A nanobody against an arrestin-like protein from Sorangium cellulosum

Our target was an arrestin-like N-terminal domain-containing protein from Sorangium cellulosum, possibly just one domain of it: MAGRARRRGDRARRGRAVSARATIDLAGDRASYEAGEELAGVVRLTTLPGRPVPRVELAVLWLTEGRGSTDTGVVHAEVLTEGQQEAPAEGFSFRARLPLLPRSYRGDLIEIRWLVRVRCSAGLMKDDLIYDQPIIVR

The starting binder was this nanobody: DVQLVESGGGVVQPGGSLRLSCVASGYTIRNSDMGWYRQAPGKEREKVAHINVFSVAEYADSAKGRFTISRDESKNTVYLQMNSLRPEDTAAYYCRAFDWVGRDYYWGQGTLVTVSS

Co-folded model of the target and the binder:
Amino acid sequence: MAGRARRRGDRARRGRAVSARATIDLAGDRASYEAGEELAGVVRLTTLPGRPVPRVELAVLWLTEGRGSTDTGVVHAEVLTEGQQEAPAEGFSFRARLPLLPRSYRGDLIEIRWLVRVRCSAGLMKDDLIYDQPIIVR
Amino acid sequence: DVQLVESGGGVVQPGGSLRLSCVASGYTIRNSDMGWYRQAPGKEREKVAHINVFSVAEYADSAKGRFTISRDESKNTVYLQMNSLRPEDTAAYYCRAFDWVGRDYYWGQGTLVTVSS
Repeated sequence: MAGRARRRGDRARRGRAVSARATIDLAGDRASYEAGEELAGVVRLTTLPGRPVPRVELAVLWLTEGRGSTDTGVVHAEVLTEGQQEAPAEGFSFRARLPLLPRSYRGDLIEIRWLVRVRCSAGLMKDDLIYDQPIIVR
Repeated sequence: DVQLVESGGGVVQPGGSLRLSCVASGYTIRNSDMGWYRQAPGKEREKVAHINVFSVAEYADSAKGRFTISRDESKNTVYLQMNSLRPEDTAAYYCRAFDWVGRDYYWGQGTLVTVSS
């Protein structure tokens, strides 16, 4: 497990009651995109019985890992819902245009990773619930 | 070590103005959503204003038209301009950050605003 990326929503919440669970379904079940292309998908939520859908936000971001300084960028962010009584059956659609730079990269010294990240509010004094979907930007 | 430090609170008469500042240290706010929250004695903490990484602002109904949130990344600071203050605005005001990249959130220590005759 050391050094591997975890699917945070799945592992961090095992054995606990959570107010919401989210999945990120990319259109066409794609994991790889060209720079400048439009990324699209659907966020699907499940809440505990009788609990409303919380505030849910989405970002598309990249980050560097490795030796030297970390660099980062959020290229898209939106509020999918401020909260509502029930999750829509079709989920929450999103679209984001990918920039021309940076591209995904894995070298010996540094890696550039791209993520679609969903954040579900858990309460003001609680950590938000985070769900990630990796993508590759060529 | 990440810190958010609020300032600019004080005592002001109804109808007055205050400008709150929240200076971040130990990280850059460039990839954070920022917000102002308040808590009056005996009440739950509530959102007042929120600004995302692209400077799109949202306001609670109680703040619309009177308060303005803004960010200045060059100073690593978020502001709340509060105009037309009312006694019901009396509260401790807290800055909150959510860092999209680090997945962390942070709270400031609060700054006290008192609106009274």

The site spanned target strands, including Glu57 to Ala59, Thr72 to Ala77, Arg117 and Arg119, plus nearby loops, with numbering sequential along each chain. Every structure and outcome here was computed by a prediction model, and nothing was measured experimentally. Each variant was built from, and compared with, the best design so far, called the reference.

We began with valine in place of the binder's Trp100, in CDR3, which lay against target Glu57, Leu58, Ala59, Val74, Arg117 and Arg119. The mutation rendered the binder less sticky in the prediction, and no reliable pose emerged. Valine was probably too small to cover that surface.

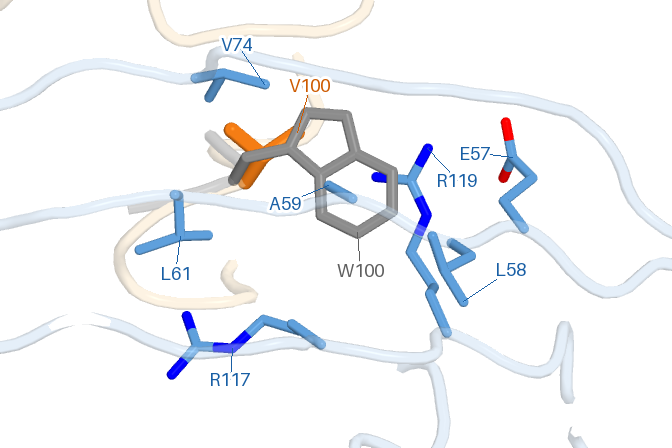
Valine in place of Trp100, overlaid on the earlier pose near target Glu57, Val74 and Arg117, with the old side chain gray, the new orange and target residues blue. In every panel, a dashed line is a polar contact in that particular model; the text follows the consensus of the predictions, so the two can differ.

Next came leucine in place of Glu58, leucine in place of Phe98 and histidine in place of Arg103. Glu58 had paired with target Arg55, Phe98 had touched Arg119 and Ile130, and Arg103 had touched Arg117 and Ile130. The predicted hold was looser, and the pose uncertain. Losing a salt bridge and an aromatic ring could both have mattered, but their effects were inseparable.

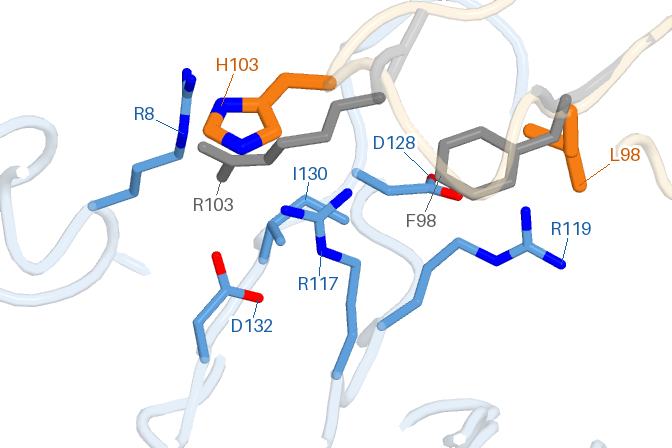
Histidine in place of Arg103 and leucine in place of Phe98, overlaid on the earlier pose near target Arg117, Arg119 and Ile130.

Then we had tryptophan in place of Phe54, a CDR2 residue resting on target Val75, His76 and Ala77. The modelled interaction was weaker than the reference's, with no dependable pose. Perhaps the larger ring fitted poorly against this strand.

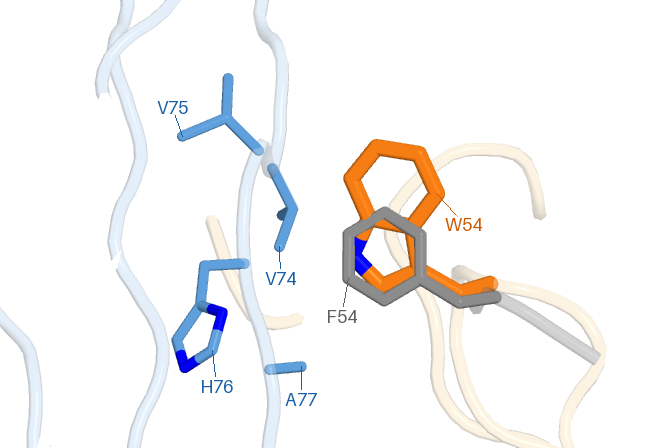
Tryptophan in place of Phe54, with target Val74 to Ala77.

Another variant put tryptophan in place of Tyr105, in CDR3, which touched target Lys126 and hydrogen-bonded to Asp127. This made the binder stickier in the model, and it became the reference. The tryptophan lay against target Arg8 instead, possibly because a broad aromatic face suits arginine.

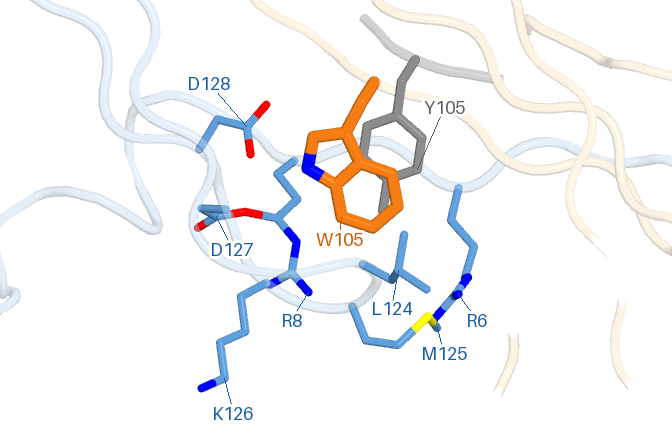
Tryptophan in place of Tyr105, with target Arg8, Lys126 and Asp127.

We turned to alanine in place of Val53, the CDR2 residue against target Val74. The computed hold was far looser, and the binder could not be placed with confidence. A lone methyl group may have offered too little bulk or too little support for the loop.

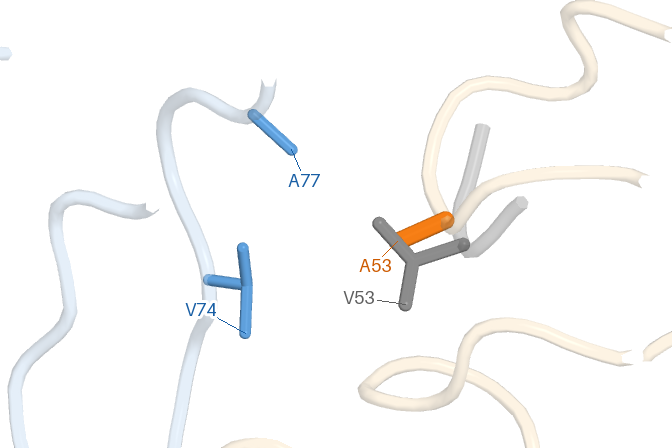
Alanine in place of Val53, with target Val74 and Ala77.

In CDR1 came tyrosine in place of Arg30, which made a salt bridge with target Asp71 and a hydrogen bond to the Thr72 backbone. The predicted interaction was weaker, and the pose unresolved. Tyrosine probably could not reproduce arginine's polar contacts.

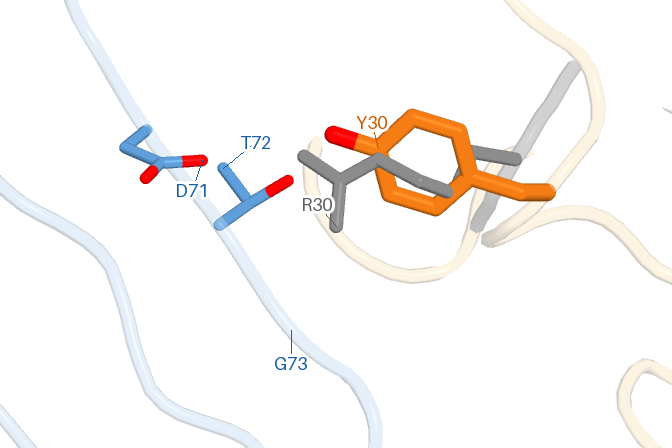
Tyrosine in place of Arg30, with target Asp71, Thr72 and Gly73.

Next was valine in place of Phe98, the CDR3 ring against target Arg119 and Ile130. It left the binder much less sticky in the prediction, without a trustworthy pose. A short, branched side chain presumably could not span those two residues.

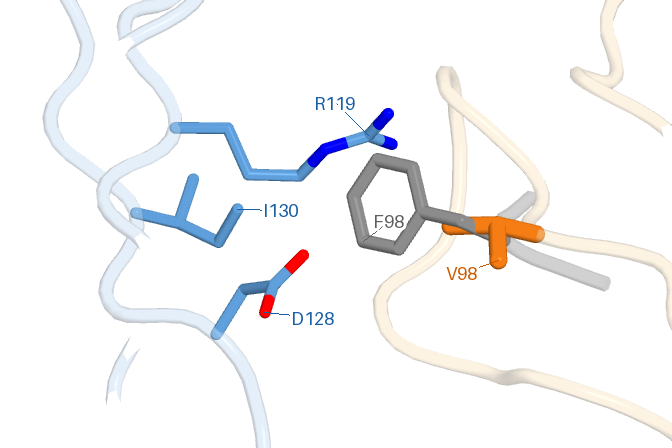
Valine in place of Phe98, with target Arg119, Asp128 and Ile130.

One variant combined leucine in place of Phe54, tyrosine in place of Phe98 and aspartate in place of Trp105. The old residues had touched target Val74 to Ala77, Arg119 and Ile130, and Arg8, respectively. The modelled hold loosened. With no settled pose and the mutations made together, none could be singled out.

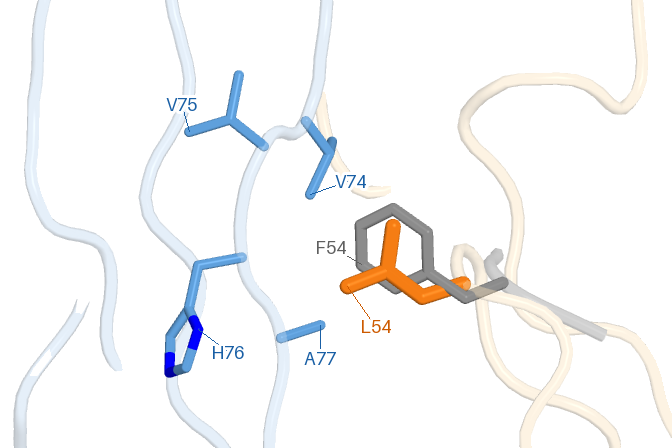
Leucine in place of Phe54, with target Val74 to Ala77.

Another combined serine in place of Asp33, tryptophan in place of Phe54 and isoleucine in place of Phe98. Asp33, in CDR1, had paired with target Arg119 while sitting near the like-charged Glu57, and both phenylalanines had the contacts just described. The computed interaction was far weaker, and the pose doubtful. That fitted the earlier single mutations at 54 and 98, but said little about serine.

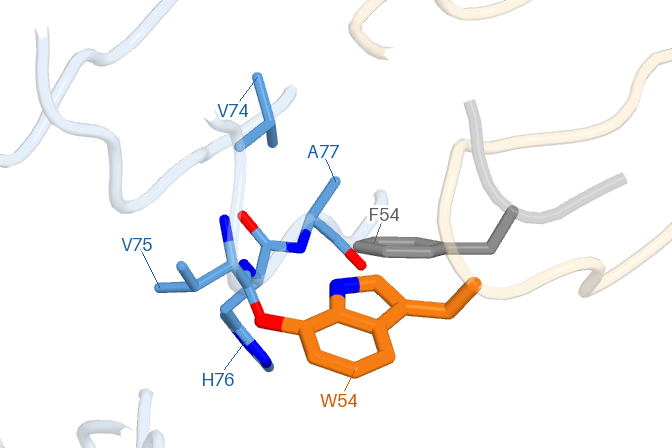
Tryptophan in place of Phe54, with target Val74 to Ala77.

We then had proline in place of Val53, which still rested on target Val74. The binder was predicted to be stickier, and this became the reference. Proline only grazed target Ala77. Elsewhere, binder Val2, Val5 and Asn31 gained contact with target Ala5, Ala2 and Gly73, respectively, while Gln3 left Arg4. Since alanine had fared badly here, proline may have helped by constraining the loop.

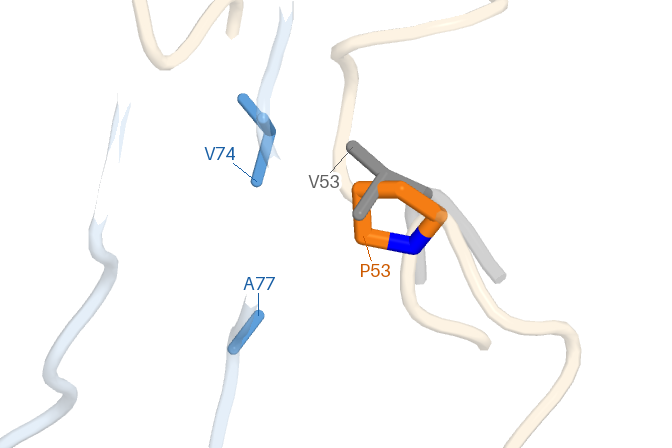
Proline in place of Val53, with target Val74 and Ala77.

On this background came tyrosine in place of Arg30, which was hydrogen-bonded to the target's Thr72 backbone. The predicted hold was looser. Tyrosine merely brushed Thr72, suggesting that the hydrogen bond was worth keeping.

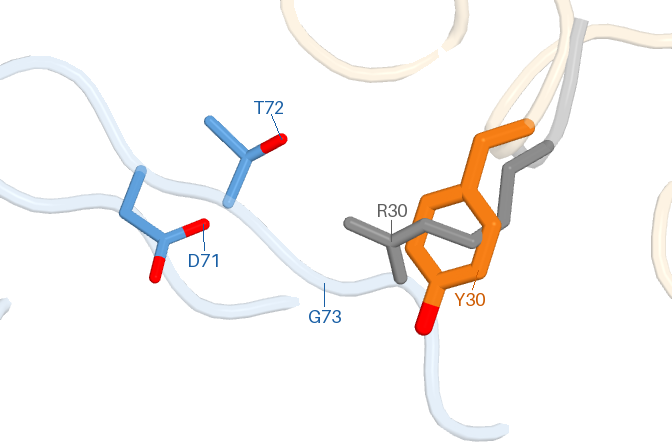
Tyrosine in place of Arg30, with target Asp71, Thr72 and Gly73.

At the base of CDR3 came tyrosine in place of Arg96, which scarcely reached target Gly123 and Leu124. The modelled interaction was stronger, making this the reference. Tyrosine settled against target Leu124 and Met125, and binder Tyr37 and Trp107 also gained Met125, while contacts with the target's N-terminal segment shifted. An aromatic ring probably suited this greasy loop better than a charge did.

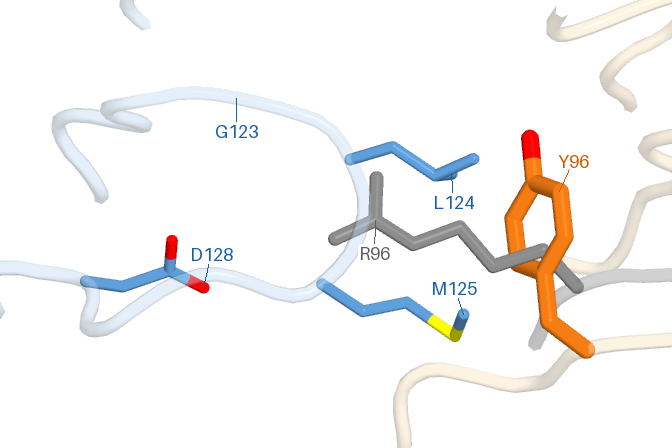
Tyrosine in place of Arg96, with target Gly123, Leu124 and Met125.

Then came histidine in place of Phe98, at that point resting on target Arg119. It rendered the binder far less sticky in the model. Histidine kept that contact and hydrogen-bonded to target Asp128, but binder Tyr37 and Trp105 lost Met125, and Tyr96 lost Leu124. Polar gains apparently did not make up for disturbed hydrophobic packing.

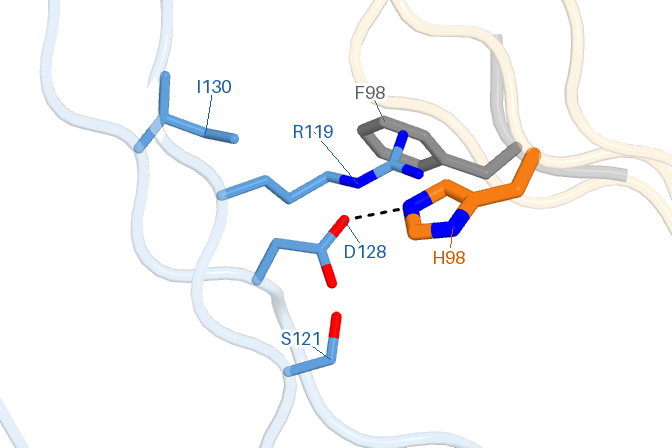
Histidine in place of Phe98, with target Arg119, Asp128 and Ile130.

We next had leucine in place of Phe54, aspartate in place of Glu58 and asparagine in place of Asp99. Phe54 had covered target Val74 to Ala77, Glu58 had paired with Arg55, and Asp99 had no lasting contact. The predicted hold stayed about as it was, so the reference stood. Leucine touched only Val75 and His76, aspartate kept the salt bridge, and asparagine made no stable contact. Binder Lys47, His50 and Asn52 gained polar links to target Glu82, Arg55 and Ala77, while Asp33 lost its bridge to Arg119 and Tyr96 left Leu124. Gains and losses may have cancelled.

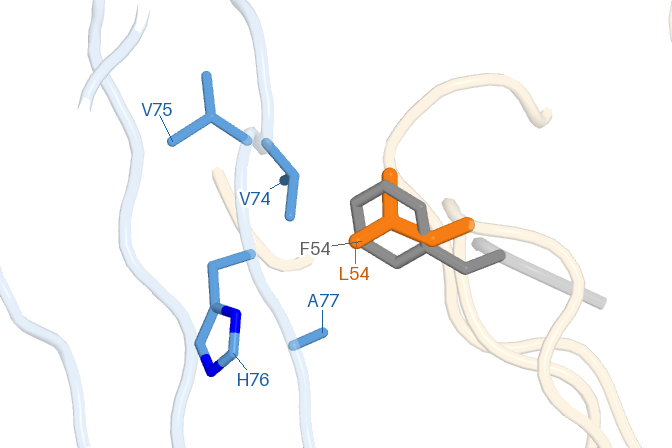
Leucine in place of Phe54, with target Val74 to Ala77.

Another variant carried serine in place of Asp33, aspartate in place of Glu58 and aspartate in place of Trp105. Asp33 had sat between target Glu57 and Arg119, Glu58 had paired with Arg55, and Trp105 by then lay on Met125. The computed interaction was stronger, and this became the reference. Serine just brushed Glu57, Asp58 kept Arg55 and touched Glu82, and Asp105 skimmed Met125 and several target arginines. Binder His50 and Asn52 gained hydrogen bonds, while Arg30's bridge to Asp71 and some packing on Leu124 and Met125 were lost. Less repulsion from Glu57 and an acid near the arginines may have helped, but no mutation was isolated, and each had appeared in an unsuccessful combination.

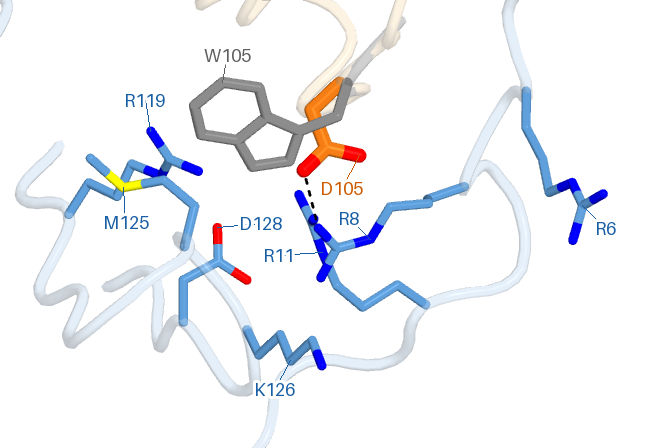
Aspartate in place of Trp105, with target Arg6, Arg8, Arg119 and Met125.

That design, carrying Ser33, Pro53, Asp58, Tyr96 and Asp105, was the best overall, with a confidently modelled interface and far better predicted binding than the start: DVQLVESGGGVVQPGGSLRLSCVASGYTIRNSSMGWYRQAPGKEREKVAHINPFSVADYADSAKGRFTISRDESKNTVYLQMNSLRPEDTAAYYCYAFDWVGRDDYWGQGTLVTVSS

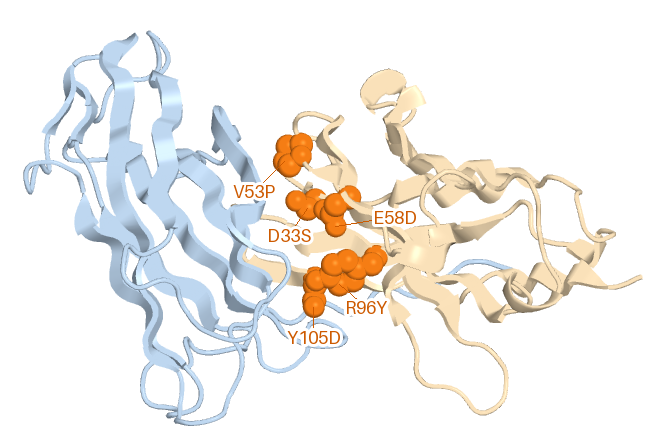
The final complex, with the target pale blue, the binder pale orange and side chains that differ from the start as orange spheres.

So what did this target want? The predictions favored large hydrophobic side chains on its strands: binder Trp100 over Glu57 to Ala59, Phe98 against Arg119 and Ile130, and Phe54 along Val74 to Ala77. They favored proline at binder position 53 and tyrosine at 96, beside the target's Leu124 and Met125 loop. Polar contacts framed that core, with binder Arg30 and Asn31 bonding to target Thr72, and an acid at 58 facing Arg55. Serine at 33 and aspartate at 105 were supported only in combination.

The predictions argued against valine at 100, alanine at 53, tryptophan at 54 and tyrosine at 30. Above all, they favored leaving Phe98 alone, since every variant that replaced it was expected to bind more weakly.